# Substitutions in a nanobody against a four helix bundle protein

Our target was a four helix bundle protein from a Chloroflexota bacterium.

Target sequence: MYQKALFLYDLTWEDCGHLLKDRRGKEVAAQLIRSVGAISANIEEGYGRGYGKDYAYRLRIAQGEARESRGWYWRGRKLLPAEVLDHRLKLLSEIVAMLVPNIKKQRNYKSK

Starting nanobody, numbered sequentially along the chain: QVQLQESGGGLVQAGGSLRLSCAASGSDFRIIMMGWYRQAPGKLRELVAAITSRGVTYYADSVKGRFTISRDNAKNTVYLQMNSLKAEDTAVYYCNAQVTIEGERRVYWGQGTQVTVSS

The two are predicted to dock like this:
Amino acid sequence: MYQKALFLYDLTWEDCGHLLKDRRGKEVAAQLIRSVGAISANIEEGYGRGYGKDYAYRLRIAQGEARESRGWYWRGRKLLPAEVLDHRLKLLSEIVAMLVPNIKKQRNYKSK
Amino acid sequence: QVQLQESGGGLVQAGGSLRLSCAASGSDFRIIMMGWYRQAPGKLRELVAAITSRGVTYYADSVKGRFTISRDNAKNTVYLQMNSLKAEDTAVYYCNAQVTIEGERRVYWGQGTQVTVSS
Repeated sequence: MYQKALFLYDLTWEDCGHLLKDRRGKEVAAQLIRSVGAISANIEEGYGRGYGKDYAYRLRIAQGEARESRGWYWRGRKLLPAEVLDHRLKLLSEIVAMLVPNIKKQRNYKSK
Repeated sequence: QVQLQESGGGLVQAGGSLRLSCAASGSDFRIIMMGWYRQAPGKLRELVAAITSRGVTYYADSVKGRFTISRDNAKNTVYLQMNSLKAEDTAVYYCNAQVTIEGERRVYWGQGTQVTVSS
């Protein structure tokens, strides 16, 4: 999930350069830089805190950012080729799908 | 317009290796990402490995540690080194490129190359 979030951010960086060519895309670009970047940033923060509830909390934030990022890509859909949009939405869905079981695992983690 | 030329597929024994190549050619394009998808009969096409213009790589969990993607910028070519091949790796492998050409984003696909892993 972390490597996928970093890979996605690199693509999002390029997408935002394209989005900025349209005045309506400026807001979408600003939000995507923040929200996609926050996915990997929160995973980093959680990993540094170890297992359990602290990690689960950060992973839940990362999940929220991934869901928000799907929303911003959708809002910008007319400014990107459909195939590019579909690729980004699929990556974000995969990240969410990987976060869900990890959040559950960490929330149920008992220090032993 | 960009054309993708794939090579390197074939038949190989389980545990063996293959190296796929994909060369992008055309005028006035910039690569954003190049990578490999695969599709086995009756299954959906899946992203196997990709590399961005800045060198950030992605691997599917099923191939991580066994496959390595690399690029030669001078030739606009990406390579997929496939080691420790398994029967489950049998599929048609498609090169994919996302590019900027004439200020627009375009997506291109290769014709596909068959990889068959025998047990």

Every structure and outcome here was predicted by computation, and none was measured in an experiment.

## S53R

We begin in the binder's CDR2, with S53R. The original Ser53 only grazed the target's Glu14.

Bearing this substitution, the binder was predicted to bind with about the same strength. Arg53 did form a salt bridge with that glutamate, but exposed charges are already well served by water, so pairing them may have earned little. The starting sequence remained our working design.

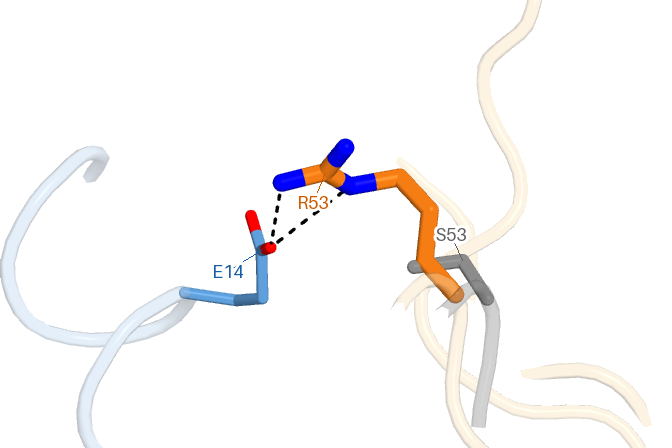
S53R beside the target's Glu14, with the old side chain in gray, the new one in orange and the target in blue. In every panel, a dashed line is a polar contact in that particular model; only those that persist from model to model count as bonds in the text.

## Q98K and G103S

This candidate combined Q98K and G103S in CDR3. Gln98 had hydrogen-bonded to the target's Arg88, and the backbone of Gly103 to the target's Lys21.

Predicted affinity decreased sharply relative to the working design, and no reliable binding arrangement emerged. Lysine may have been repelled by the target's arginine, or serine may have restricted a loop that needed glycine's flexibility. We could not separate the two effects.

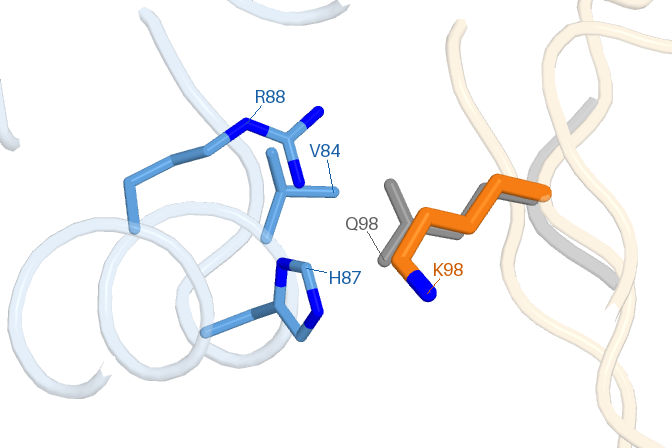
Q98K, overlaid on the earlier pose, with the target's Val84, His87 and Arg88.

## V56Y and V107R

Here two valines changed, through V56Y in CDR2 and V107R in CDR3. Val56 had rested against the target's Leu6, Phe7 and Asp10, and Val107 against its Glu83.

After these substitutions, the binder showed a large loss in computed affinity, and its placement became uncertain. You might expect arginine to suit a neighboring glutamate, but both new side chains were much bigger than valine, and either could have crowded the interface.

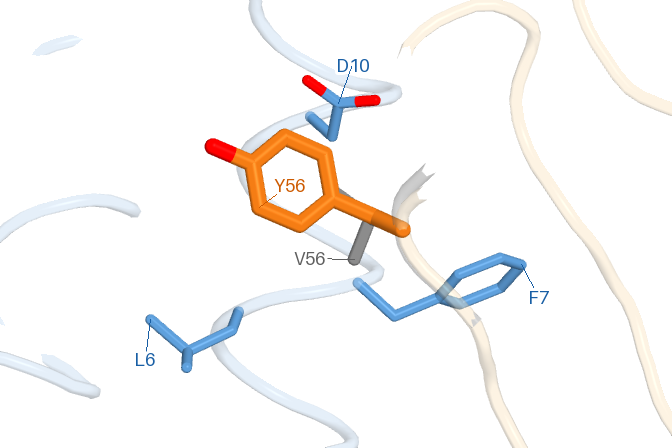
V56Y, overlaid on the earlier pose, with the target's Leu6, Phe7 and Asp10.

## M33Q

With M33Q we move to CDR1, where Met33 had packed against the target's Phe7 and Leu11.

Judged against the working design, this candidate's modelled hold was far looser, with no dependable contacts to inspect. Glutamine is close to methionine in length but ends in a polar amide, which was probably a poor partner for two hydrophobic side chains.

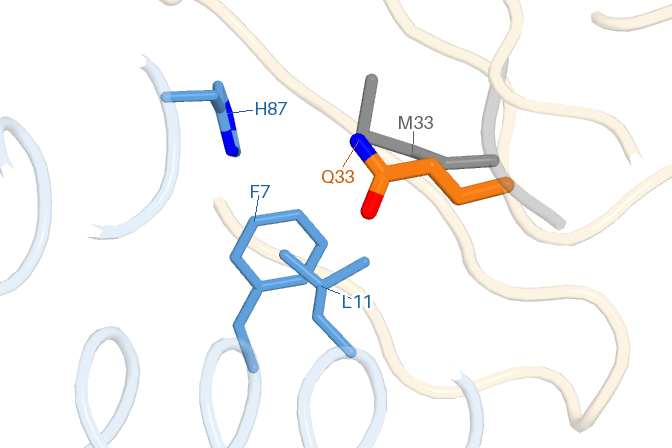
M33Q with the target's Phe7, Leu11 and His87.

## I32D

Next door, I32D replaced a CDR1 isoleucine that had leaned on the target's Glu14.

With aspartate there, the binder was predicted to bind much less strongly, and it could not be placed with confidence. The substitution probably gave up a close nonpolar fit, and a negative charge beside the glutamate may have added to the cost.

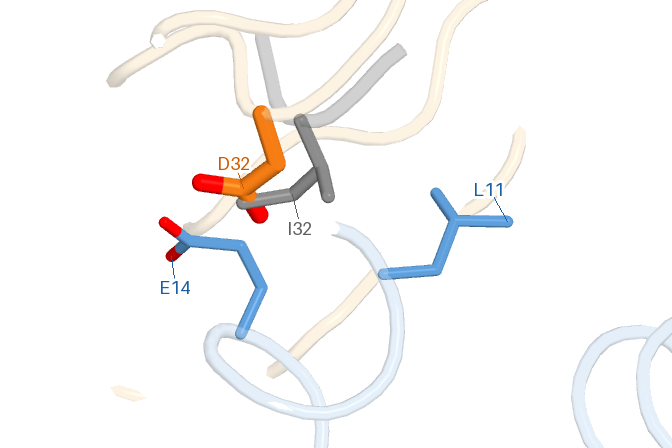
I32D with the target's Leu11 and Glu14.

## R54I

Back in CDR2, R54I removed an arginine that both lay against the target's Asp10 and formed a salt bridge with it.

Computed affinity fell far below that of the working design, and the bound geometry was unresolved. Isoleucine's side chain cannot hydrogen-bond, so it may have left the aspartate without a suitable polar partner.

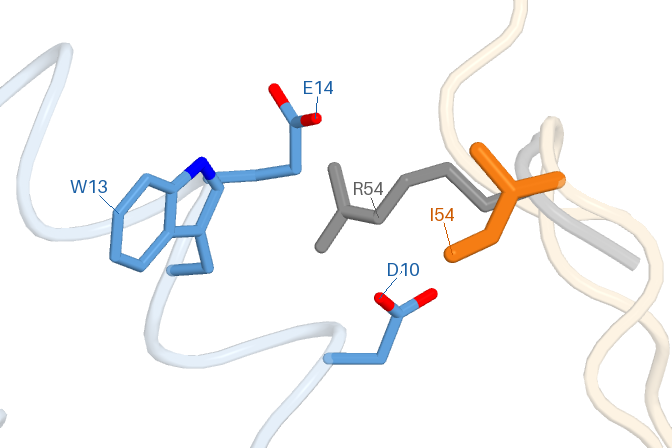
R54I, overlaid on the earlier pose, with the target's Asp10, Trp13 and Glu14.

## Y59D

Further along CDR2 came Y59D. Tyr59 had made no consistent contact with the target.

After Y59D, the binder showed a gain in predicted affinity. Asp59 hydrogen-bonded to the target's Gln3, and the binder's Thr52 picked up packing against the target's Leu11. The benefit may have come from the new bond, a small resettling of the loop, or both. This candidate became the working design.

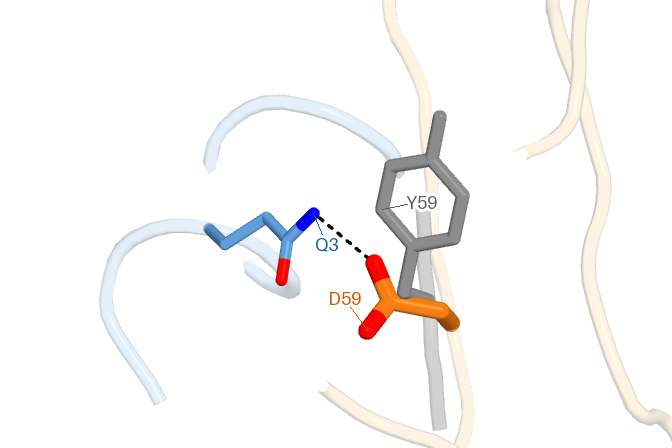
Y59D with the target's Gln3.

## R54N

On that background, R54N put a neutral amide in place of the arginine paired with the target's Asp10.

Against the working design, this candidate's computed hold was much looser, and no trustworthy pose was found. Polarity alone was apparently not enough here; perhaps asparagine could not present its amide to the aspartate at a useful angle.

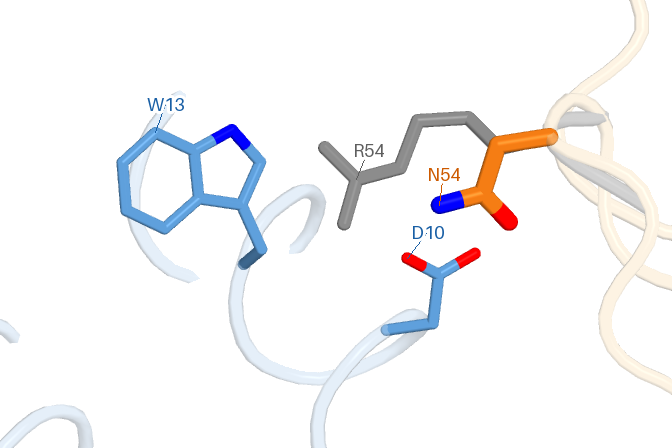
R54N, overlaid on the earlier pose, with the target's Asp10 and Trp13.

## A50I and R54Y

This candidate paired A50I with R54Y, both in CDR2. Little Ala50 had sat against the target's Phe7, while Arg54 had engaged its Asp10.

Carrying both, the binder was expected to bind far less strongly, and its position was left in doubt. Isoleucine may have been too bulky beside the phenylalanine ring, or tyrosine an awkward partner for the aspartate. Either could have been enough.

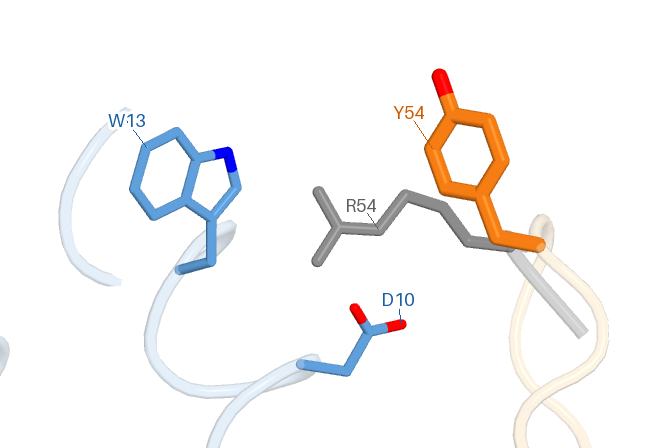
R54Y, overlaid on the earlier pose, with the target's Asp10 and Trp13.

## I32Q and Y58F

Now consider I32Q in CDR1 together with Y58F in CDR2. Ile32 had touched the target's Glu14, and Tyr58 had lain against its Lys4 and Phe7.

Predicted affinity decreased steeply relative to the working design, leaving no credible complex to examine. One substitution made a branched hydrophobic residue polar, and the other took the hydroxyl off a ring. Their shares of the loss remained unknown.

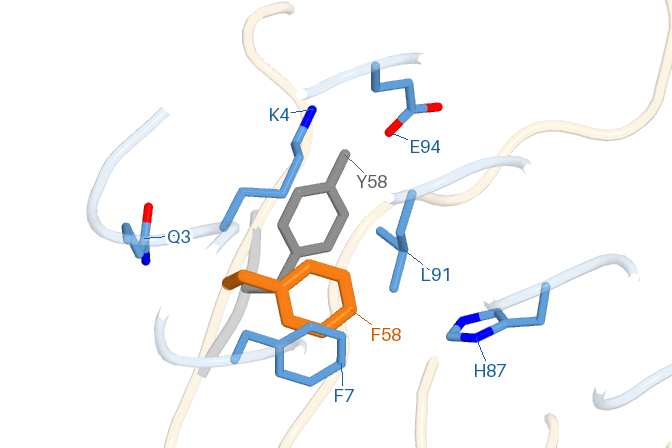
Y58F, overlaid on the earlier pose, with target residues including Lys4, Phe7, Leu91 and Glu94.

## N96D

At the base of CDR3, N96D changed an asparagine that had no lasting contact with the target.

After N96D, the binder showed a loss in modelled affinity. Asp96 found no steady partner either, so the contacts did not explain the result.

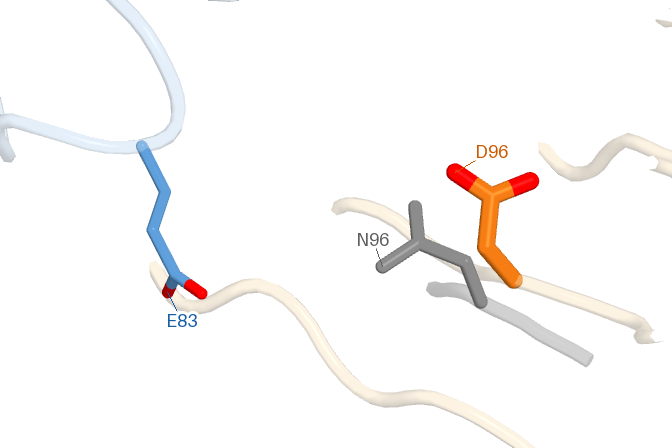
N96D with the target's Glu83.

## I32L

I32L exchanged the CDR1 isoleucine resting on the target's Glu14 for its isomer, leucine.

Compared with the working design, this candidate's predicted grip was far looser, and its pose was unreliable. Leucine kept the size and hydrophobicity and only moved the branch point. Together with the aspartate result, that suggested the position depended on isoleucine's particular shape.

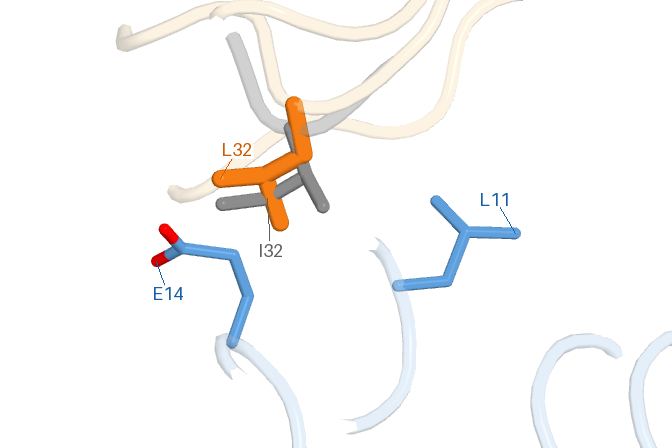
I32L with the target's Leu11 and Glu14.

## R30D and V107S

Next, R30D in CDR1 came with V107S in CDR3. Arg30 had formed a salt bridge with the target's Glu14, and Val107 had packed against its Glu83.

Bearing the pair, the binder was predicted to bind less strongly. Ser107 kept the packing and added a hydrogen bond to the same glutamate, while Asp30 had no stable contact. The lost salt bridge plausibly outweighed the new bond, although neither substitution was tried alone.

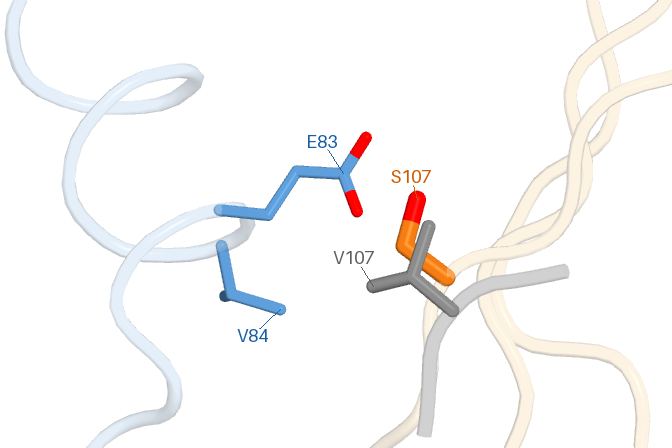
V107S with the target's Glu83 and Val84.

## D59H and G103F

This candidate carried D59H in CDR2 and G103F in CDR3. In the working design, Asp59 hydrogen-bonded to the target's Gln3, and Gly103 only brushed its His18 and Lys21.

Computed affinity decreased. His59 made no regular contact, and the binder's Lys64 also lost a hydrogen bond to the target's Gln3. Phe103, for all its size, still just skimmed the same two residues. Letting go of the glutamine was one possible cause, but replacing the flexible glycine could also have mattered.

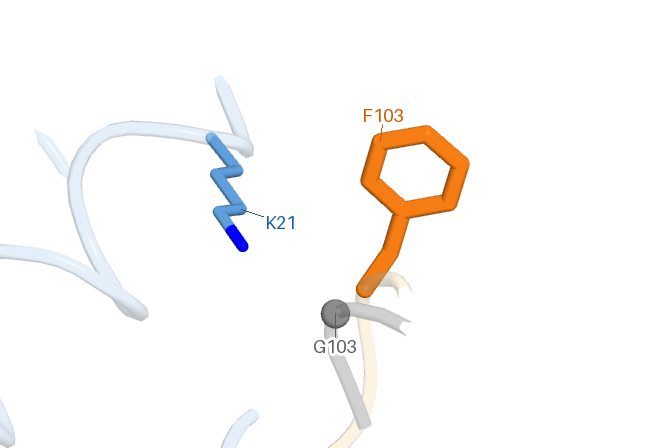
G103F with the target's Lys21.

## N96R

N96R returned to the base of CDR3, where Asn96 had no steady partner on the target.

After this substitution, the binder showed a large loss in predicted affinity, with no convincing bound arrangement. Since both a negative and a positive replacement had hurt, the neutral asparagine may have been supporting the loop's shape, with arginine's bulk the greater disturbance.

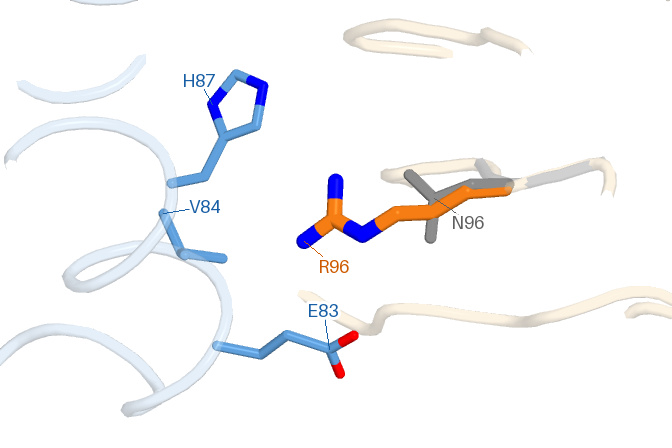
N96R, overlaid on the earlier pose, with the target's Glu83, Val84 and His87.

## R54S and V56I

R54S and V56I came together in CDR2. Arg54 had held its salt bridge with the target's Asp10, and Val56 at this stage touched the target's Phe7 and Asp10.

Judged against the working design, the candidate's modelled hold was firmer. Ser54 hydrogen-bonded to the aspartate, and Ile56 kept valine's contacts while reaching the target's Leu6. Elsewhere, the binder's Tyr58 gained packing against the target's Leu91 and a hydrogen bond to its Glu94, while the binder's Asp59 and Lys64 lost their bonds to the target's Gln3.

So the salt bridge was dispensable, at least in this combination. A small hydrogen-bonding residue and a slightly larger hydrophobic one may have let the loop seat better, though neither could be credited alone. Both joined Y59D in the working design.

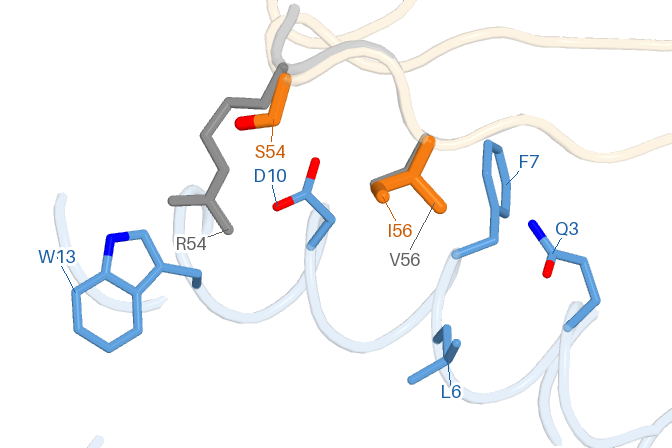
R54S and V56I with the target's Gln3, Leu6, Phe7, Asp10 and Trp13.

## Y58F and V107H

Here Y58F in CDR2 was paired with V107H in CDR3. Tyr58 now lay against the target's Lys4, Phe7 and Leu91 and hydrogen-bonded to its Glu94, while Val107 still met its Glu83.

With these substitutions, the binder was predicted to bind much less strongly, and its placement was uncertain. Phenylalanine lacked the hydroxyl for that hydrogen bond, and histidine may have fitted poorly in valine's place. Both candidates containing Y58F had fared badly, but each carried a second substitution.

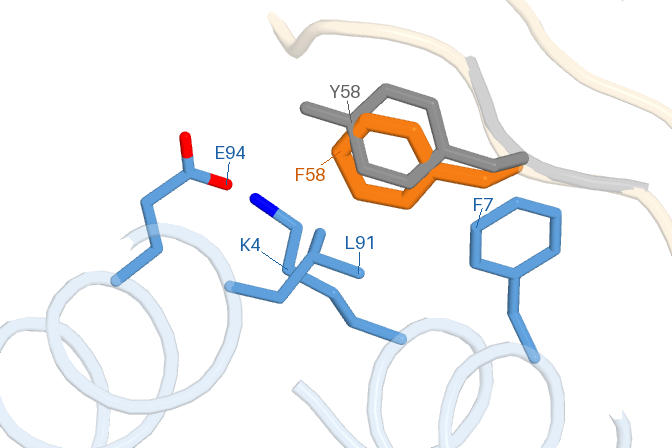
Y58F, overlaid on the earlier pose, with the target's Lys4, Phe7, Leu91 and Glu94.

## R105M

R105M changed an arginine in CDR3. Arg105 had packed against the target's Glu14, His18 and Pro81, hydrogen-bonded to the backbone of that glutamate and formed a salt bridge with the target's Asp15. It also sat near the target's Arg88.

Predicted affinity increased greatly relative to the working design. Met105 nestled against the target's His18, Pro81 and Val84. Meanwhile the binder's Tyr58 added packing against the target's Glu94, and the binder's Met33 lost touch with the target's Phe7. Methionine probably suited this partly hydrophobic patch and relieved the repulsion between two arginines, more than repaying the lost polar bonds. The substitution was kept.

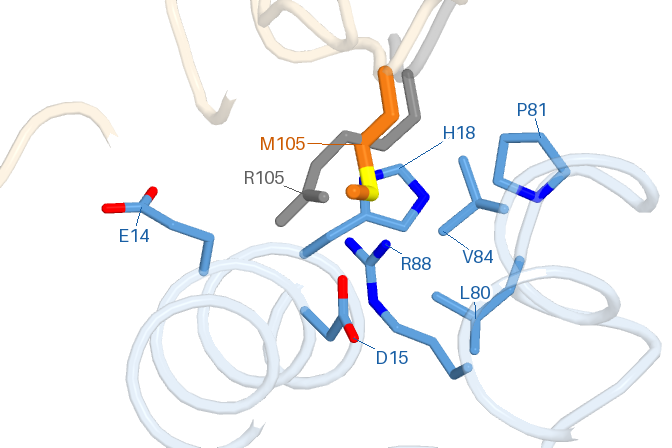
R105M with target residues including Asp15, His18, Pro81, Val84 and Arg88.

## Y59D, R54S, V56I and R105M together

The best design overall carried these four substitutions. It was predicted to bind far more strongly than the starting nanobody, and its interface was modelled with confidence.

Final sequence: QVQLQESGGGLVQAGGSLRLSCAASGSDFRIIMMGWYRQAPGKLRELVAAITSSGITYDADSVKGRFTISRDNAKNTVYLQMNSLKAEDTAVYYCNAQVTIEGEMRVYWGQGTQVTVSS

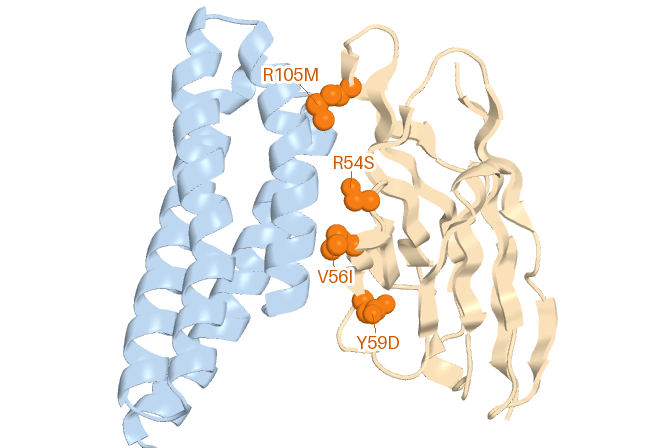
The whole final complex, with the target in pale blue, the binder in pale orange and the side chains that differ from the start as orange spheres.

So what did this target want from a binder? Around its Leu6, Phe7 and Leu11, the predictions favored closely fitted packing from the binder's Met33, Ala50, Thr52, Ile56 and Tyr58. Polar partners bordered that patch: Thr52 and Ser54 for the target's Asp10, Tyr58 for its Glu94, Asp61 for its Lys4, and the backbone of Thr57 for its Gln3. Aspartate was favored at binder position 59, although its own hydrogen bond did not persist. The target's Glu14 was best served by a positive Arg30 and the specific shape of Ile32.

In CDR3, the predictions favored a neutral, flexible, hydrophobic side chain at 105, against the target's His18, Pro81 and Val84. They retained Gln98 for the target's Arg88, Gly103 for its Lys21, and Val107, alongside framework Trp109, for its Glu83.

The predictions argued against replacing the binder's Ile32, making position 33 polar, charging position 96, or putting isoleucine or asparagine at 54. More tentatively, because these substitutions came in pairs, they disfavored much larger residues at 50, 56 and 107, an acid at 30, lysine at 98, and removing the hydroxyl of Tyr58. Overall, they favored side chains that fitted their whole neighborhood, even when that meant giving up a salt bridge.